# Fitting a nanobody to a transposase helix-turn-helix domain

A histidine sits beside a tyrosine on one helix of this target, a bacterial IS30-like transposase HTH domain-containing protein, amid a mix of hydrophobic and charged side chains. All structures and binding effects here are a model's best estimates, not measurements.

Target: MATYPSLVKKRMRTFYRSLNERDRRHYAAIEALKLGHGGIGYISQVLGCDQKTISREITELESDIEPSDPLRKKEEAVNA

Starting nanobody: QVQLVESGGGLVQPGGSLRLSCAASGITSKVLYWGWYRQAPGKQRELVARSYSGRITEYADSVKGRFTISRDNDKSTVYLQMNSLKPEDTAVYYCNIDEFIRERGGTVESWGQGTQVTVSS

Here is the predicted structure of the unmutated complex.
Amino acid sequence: MATYPSLVKKRMRTFYRSLNERDRRHYAAIEALKLGHGGIGYISQVLGCDQKTISREITELESDIEPSDPLRKKEEAVNA
Amino acid sequence: QVQLVESGGGLVQPGGSLRLSCAASGITSKVLYWGWYRQAPGKQRELVARSYSGRITEYADSVKGRFTISRDNDKSTVYLQMNSLKPEDTAVYYCNIDEFIRERGGTVESWGQGTQVTVSS
């Protein structure tokens, strides 16, 4: 994937900024996954967010964990 | 393989409403988002609405407040409620999904054949 047009990048930034911090991470991870190789670095550059944060969120998606409160899910499993 | 079937398109007067449906079958991987796109003659396909994991909803600026994306409880059908329709909304509307592909670290898009919406003024 080469690069997005400037209009697309602007719309992505606008939408990204409208999200709360948890949803920003989720959005960035999905957009990075869509690009495949090099997507994490590119989306980090486009959105201005940390590559490690994107990587961690992708890892959660790869382990089939819904992007929700992991501590709450873990706490529920332990208490059950 | 995923199959997507759109329905609910048609002819409507300005100010009218339509509800589009997209029924999916053959989903075998985690779906990262459901989306509606549209394409008018001579224009590029554009995003109308996306639902990310049922929590995050993205709308094109031109449809905000008029269109609503939603899903049924079993997540096999997604809807687009279109209110206050305008001639500029005339287009073929496409349903799509992205499935997570663990091996590639990416997604694979699947698309329906589209349903025509015509708003006649």

Numbering runs sequentially along each chain. Each round mutates the nanobody and is judged against the best design so far.

## CDR2 and the helix it faces

Is binding lost with R55→S? Yes, predicted binding declines steeply. In CDR2, R55 forms a salt bridge with the target's D23, while lying near the like-charged R22. Serine cannot keep that bridge, and the model finds no reliable pose. The bridge may matter in this particular design without being a general requirement.

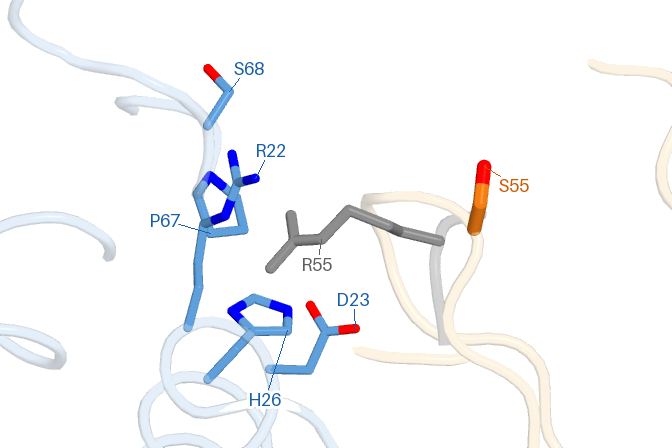
R55→S is overlaid on the earlier pose near target R22 and D23, with the old side chain gray, the new one orange and target residues blue. The close-ups each come from a single predicted structure, whose polar contacts are dashed; a bond that most other predictions lack is treated as absent in the text.

How do R50→Y, S53→T and G105→A together rate for affinity? Strongly negative, most likely. R50 pairs with the target's E31, S53 hydrogen-bonds to its H26, and G105 in CDR3 grazes its L33 and E62. The variant has no dependable placement. Losing the charge pair is a plausible cause, but this round cannot separate the mutations.

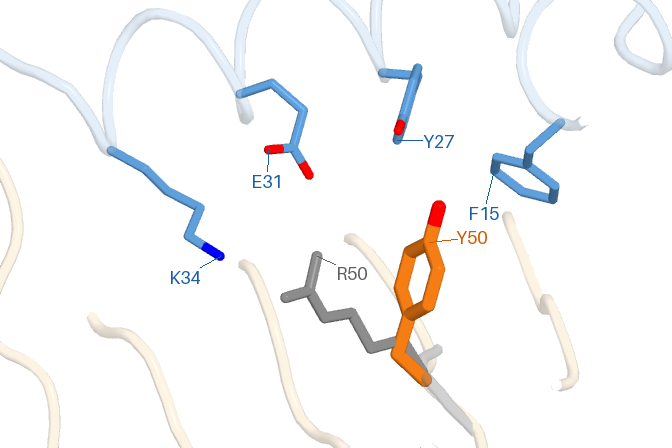
R50→Y is overlaid on the earlier pose near target Y27, E31 and K34.

## The surface around the target's I30

Would you expect L32→S, Y33→H and E109→L to help this binder engage the target? No, they should hinder it. In CDR1, L32 and Y33 rest against the target's I30, and Y33 also packs against and hydrogen-bonds to its K34, which E109 of CDR3 only brushes. The pose becomes uncertain, perhaps because serine and histidine offer less hydrophobic cover.

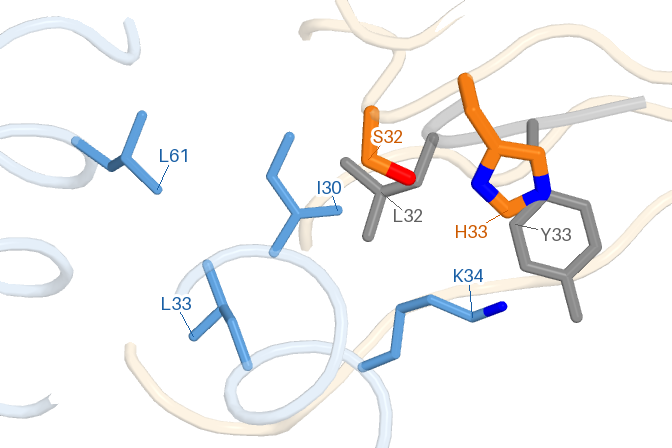
L32→S and Y33→H are shown with target I30, L33 and K34.

Does Y52→M compromise recognition of the target? No, predicted recognition is about the same, and the starting design stays. Like the CDR2 tyrosine, methionine lies against the target's Y27 and I30. It also reaches the target's F15, while the binder's L32 loses touch with I30. A flexible hydrophobic chain apparently can replace the ring.

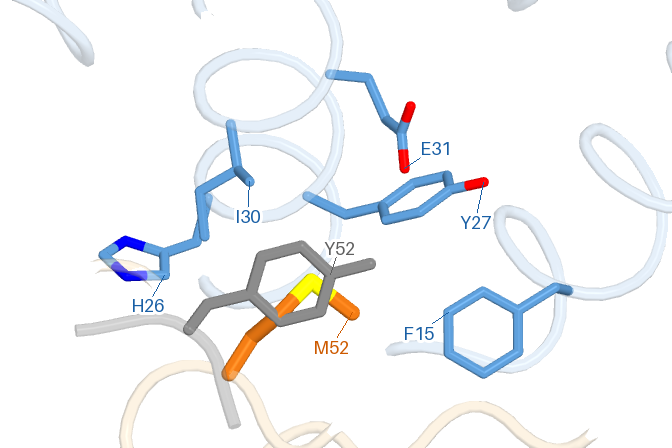
Y52→M is shown with target F15, Y27 and I30.

Is binding lost with Y52→H? Yes, binding is predicted to decline, and no clear pose emerges. Histidine keeps a ring but is smaller and more polar than tyrosine. Taken with methionine, this suggests that the target's Y27 and I30 favor hydrophobic bulk over aromaticity itself.

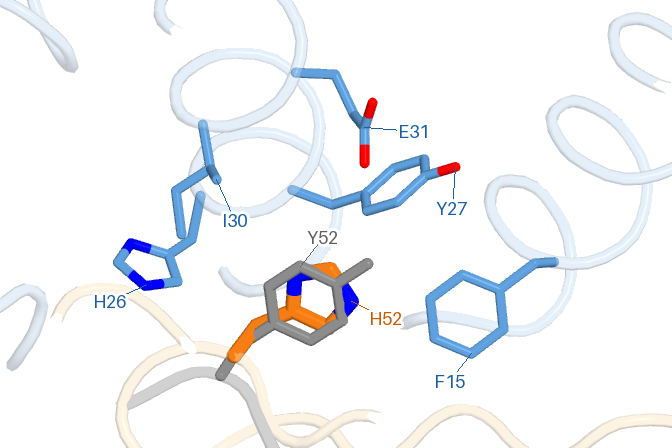
Y52→H is overlaid on the earlier pose near target Y27 and I30.

## CDR3 near the target's L33, with neighboring loops

Are R50→P, T57→R and F100→M positive, negative or null for affinity? Heavily negative, most likely. They remove R50's bridge to the target's E31, add charge where T57 skims its F15, and replace the CDR3 ring lying on its L33 and E62. Proline may also distort the backbone. Without a trustworthy pose, the cause stays open.

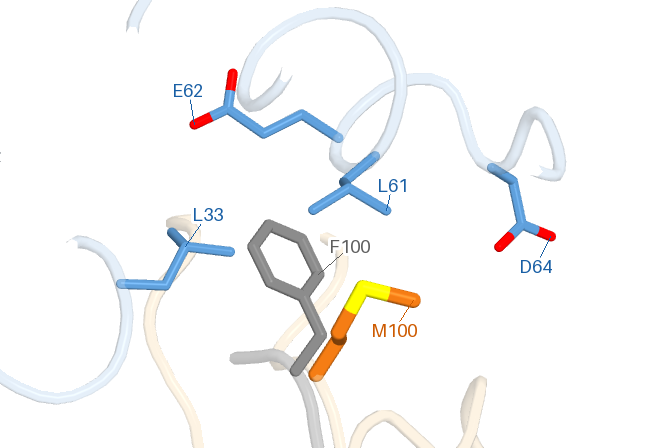
F100→M is overlaid on the earlier pose near target L33 and E62.

Should L32→V, Y33→H and T107→W help engagement? No, they should hinder it badly, and the model cannot place the variant with confidence. Both CDR1 side chains covering the target's I30 shrink, while T107, which sits against its L33, becomes much bulkier. Poorer packing, crowding or both could be responsible.

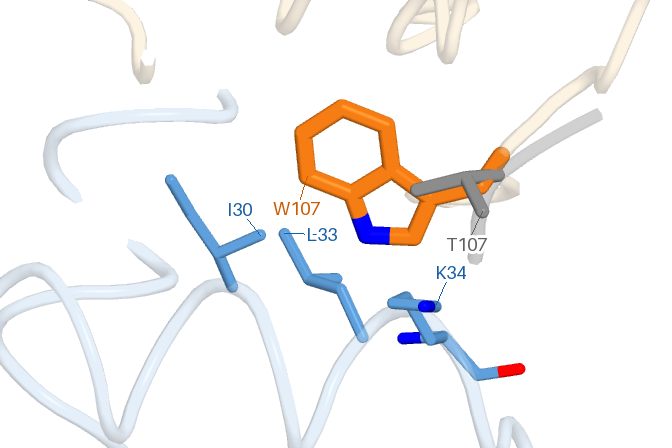
T107→W is overlaid on the earlier pose near target I30, L33 and K34.

Do R55→Y, I56→L and F100→I compromise recognition? Yes, predicted recognition suffers, and the pose is unresolved. Tyrosine gives up the bridge to the target's D23. I56 nestles among the target's F15, L19, D23 and H26, where leucine's different branching may fit less well. With the ring at binder position 100 also gone, no single mutation can be blamed.

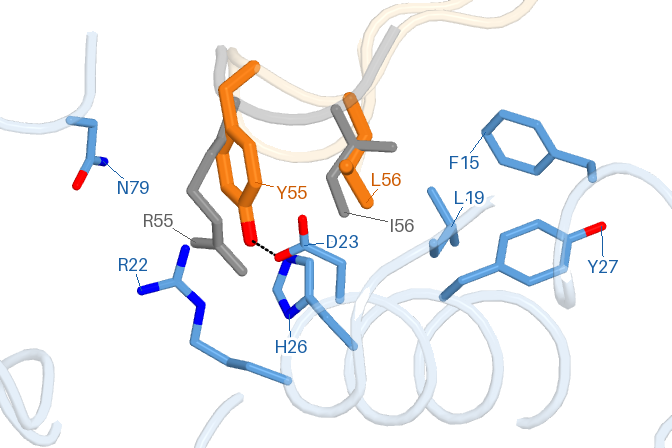
I56→L and R55→Y are shown with target F15, L19, D23 and H26.

Is binding lost with G105→R? No, predicted binding improves, and this becomes the best design so far. Glycine hardly reaches the target's L33 and E62, whereas arginine lies along E62 and forms a salt bridge with it. A long, positive side chain seems to use an acidic partner that glycine leaves available.

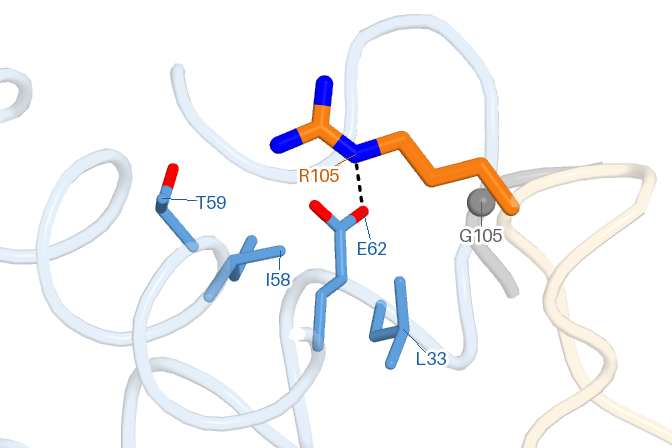
G105→R is shown with target L33, I58, T59 and E62.

## Charged positions in CDR2 and CDR3

How do Y52→K, R55→T and E58→P rate for affinity? Strongly negative, most likely, with no settled pose. Y52 covers the target's Y27 and I30 and now hydrogen-bonds to its E31. R55 pairs with the target's D23, and E58 leans on its F15. A charge on the hydrophobic patch or a proline in the strand could each be costly.

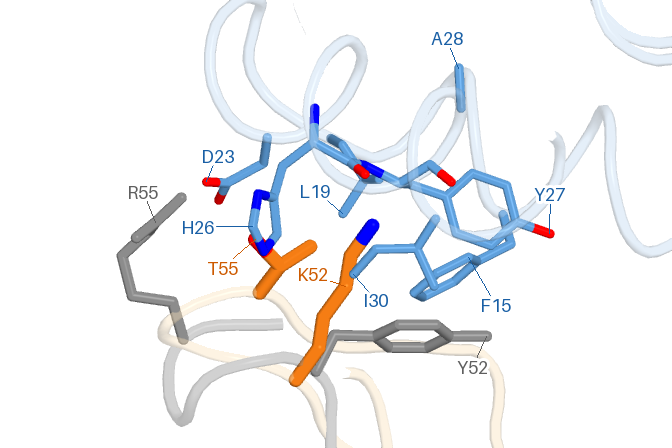
Y52→K and R55→T are overlaid on the earlier pose near target D23, Y27 and I30.

Would you expect R50→Y alone to help engagement? No, it should hinder it severely, and the pose is again uncertain. Tyrosine removes a possible repulsion from the target's K34 but also the salt bridge to its E31. The bridge appears to matter more, and this mutation could by itself account for the second round's drop.

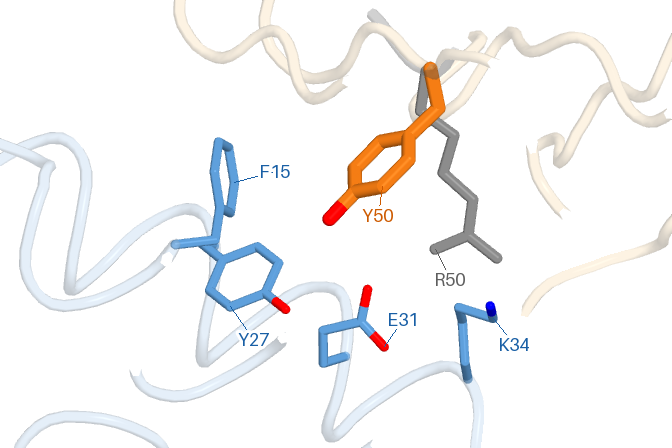
R50→Y is overlaid on the earlier pose near target E31 and K34.

Does R105→E compromise recognition? Yes, recognition is predicted to weaken. The bridge to the target's E62 disappears, the binder shifts, and glutamate hydrogen-bonds to the target's H37 instead. The binder's L32 gains contact with the target's L33, but Y33, F100 and T107 lose packing against the target's I30, I65 and L33, respectively. Repulsion from E62 probably contributes.

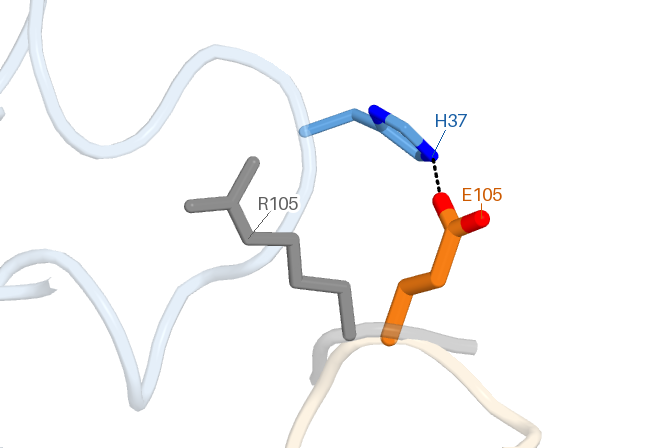
R105→E is shown with target H37, with the old binder laid onto the new pose.

Is binding lost with L32→Y, R102→Y and R105→K? Yes, predicted binding falls sharply, leaving no convincing pose. Rings replace L32, against the target's I30, and R102, against its I65. Lysine keeps the charge facing the target's E62 but has less reach than arginine. Its own effect cannot be separated from that of the tyrosines.

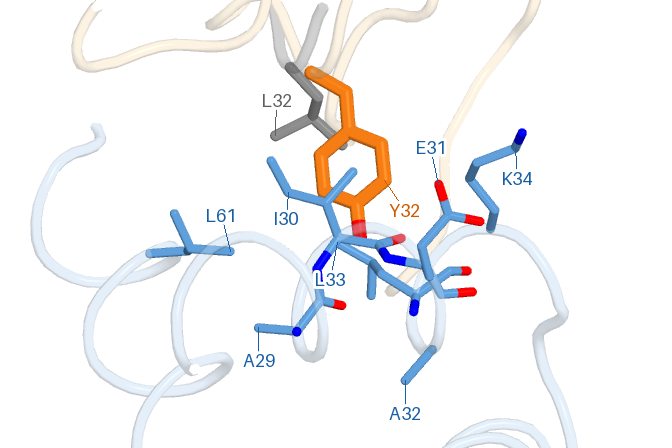
L32→Y is overlaid on the earlier pose near target I30, L33 and L61.

Are R55→S, F100→L and G106→T positive, negative or null for affinity? Positive, most likely, and all three carry forward. S55 has no lasting contact, L100 keeps the packing against the target's L33 and E62 but not I65, and T106 newly brushes its L33 and G36.

The binder shifts, bringing its L32 onto the target's L33 and adding backbone-mediated hydrogen bonds from S53 to the target's H26 and from R102 to its E62. K30 and R105 lose some packing. No mutation earns sole credit, but R55→S, so costly in the first round, is tolerated in this setting.

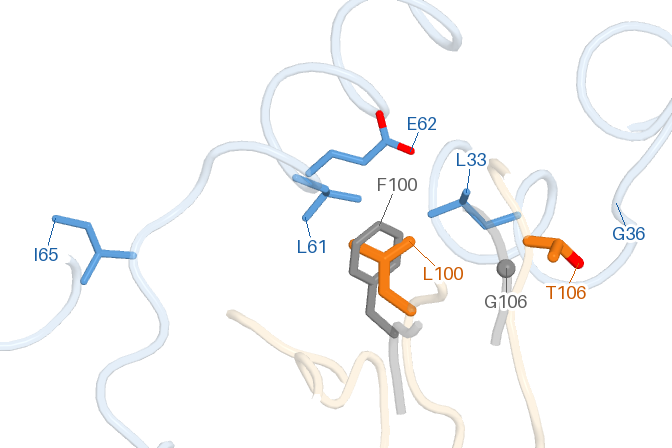
F100→L and G106→T are shown with target L33, G36, E62 and I65.

## From the CDR1 edge to the target's E31 and K34

Should K30→N help engagement? No, it should hinder it greatly, and the model loses its hold on the pose. K30 of CDR1, paired with the target's E66 at the start, now bridges to its D64. Short, neutral asparagine probably lacks both the reach and the charge for this acidic loop.

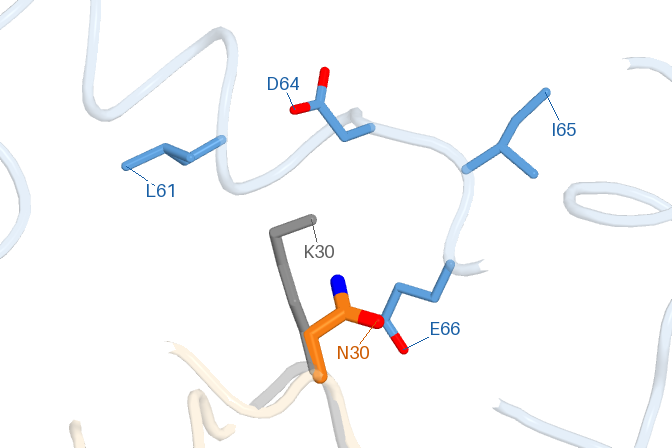
K30→N is overlaid on the earlier pose near target D64 and E66.

Do Y33→F, S53→T and D98→G compromise recognition? No, predicted recognition improves, and this is now the best design so far. F33 keeps contact with the target's I30 and trades a hydrogen bond to its K34 for packing. T53 preserves serine's hydrogen bonding to the target's H26. In CDR3, G98 drops aspartate's faint contact with that same K34.

Elsewhere the binder's I27 meets the target's L71, Y52 packs against its E31, and K30 hydrogen-bonds to its L61 backbone, while L32 leaves the target's L33. The gain belongs to the combination.

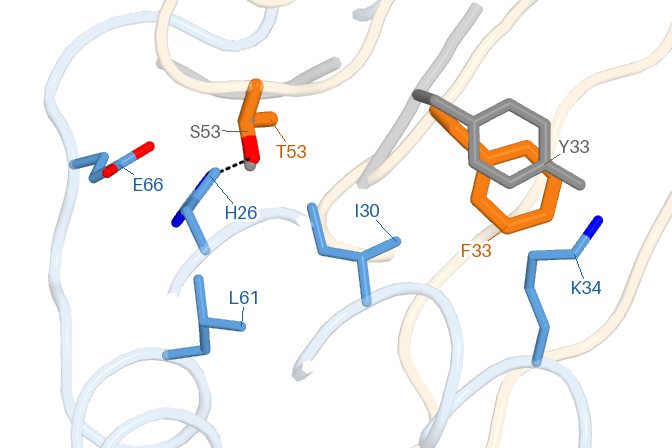
S53→T and Y33→F are shown with target H26, I30 and K34.

Is binding lost with K30→R? No, predicted binding is preserved, and lysine stays. Arginine keeps the hydrogen bond to the target's L61 backbone and adds salt bridges to its E66 and D69. The binder's E58 gains contact with the target's R11, while E109 loses its bridge to K34. Either long, positive side chain seems to serve.

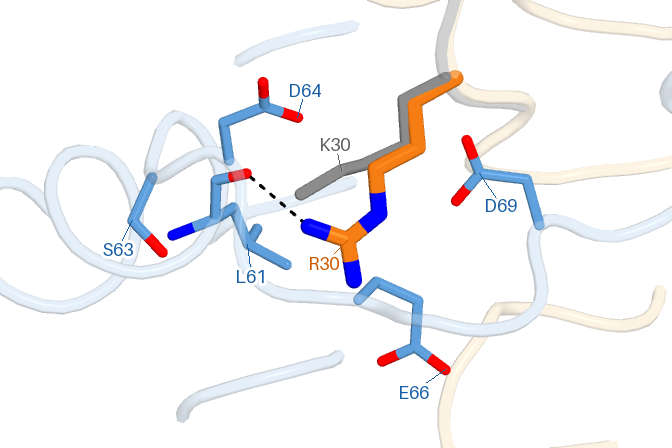
K30→R is shown with target L61, E66 and D69.

How does R50→D rate for affinity? Strongly negative, most likely, with no reliable pose. Aspartate might seem to suit the target's K34, but it replaces the bridge to the target's E31 with a like charge. As with tyrosine, losing that pairing is the likeliest explanation.

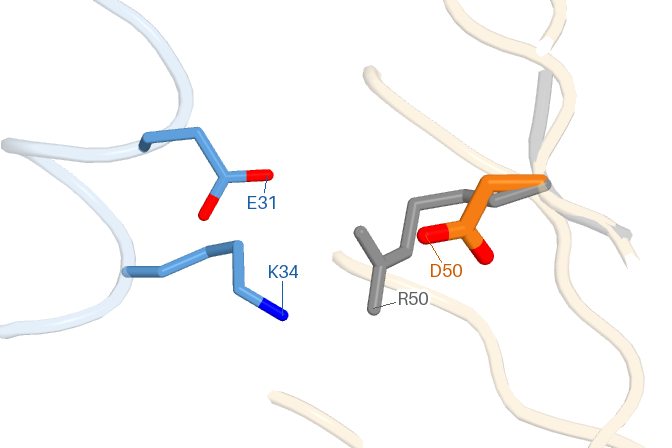
R50→D is overlaid on the earlier pose near target E31 and K34.

## The whole interface

The best design overall carries Y33→F, S53→T, R55→S, D98→G, F100→L, G105→R and G106→T. It is predicted to bind far better than the start, with a confidently modelled interface.

Final nanobody: QVQLVESGGGLVQPGGSLRLSCAASGITSKVLFWGWYRQAPGKQRELVARSYTGSITEYADSVKGRFTISRDNDKSTVYLQMNSLKPEDTAVYYCNIGELIRERRTTVESWGQGTQVTVSS

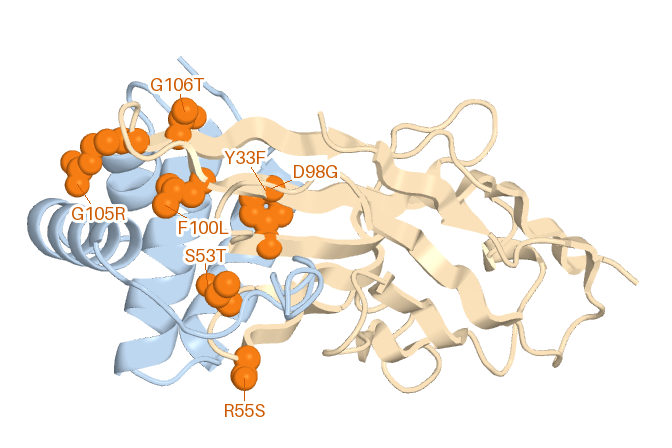
The final complex shows the target in pale blue, the binder in pale orange and the side chains that differ from the start as orange spheres.

The predictions favor a hydrophobic center flanked by positive side chains. The clearest preferences are arginine at binder position 50 for the target's E31, arginine at 105 for its E62, and lysine or arginine at 30 beside its acidic loop.

Between them, the target's Y27 and I30 favor hydrophobic bulk at binder position 52. The binder's L32 and F33 also cover I30, I56 fills the patch by the target's F15 and L19, and L100 and T107 meet its L33. Serine or threonine at 53 hydrogen-bonds to the target's H26. In the final model, the binder's I27, W34, S76 and V78 also gather around the target's L71, though none of them was varied.

The predictions argue against tyrosine or aspartate at binder position 50, glutamate at 105, asparagine at 30 and histidine at 52. They also favor judging each mutation in context, since extra salt bridges need not help and a change that is costly in one design can be tolerated in another.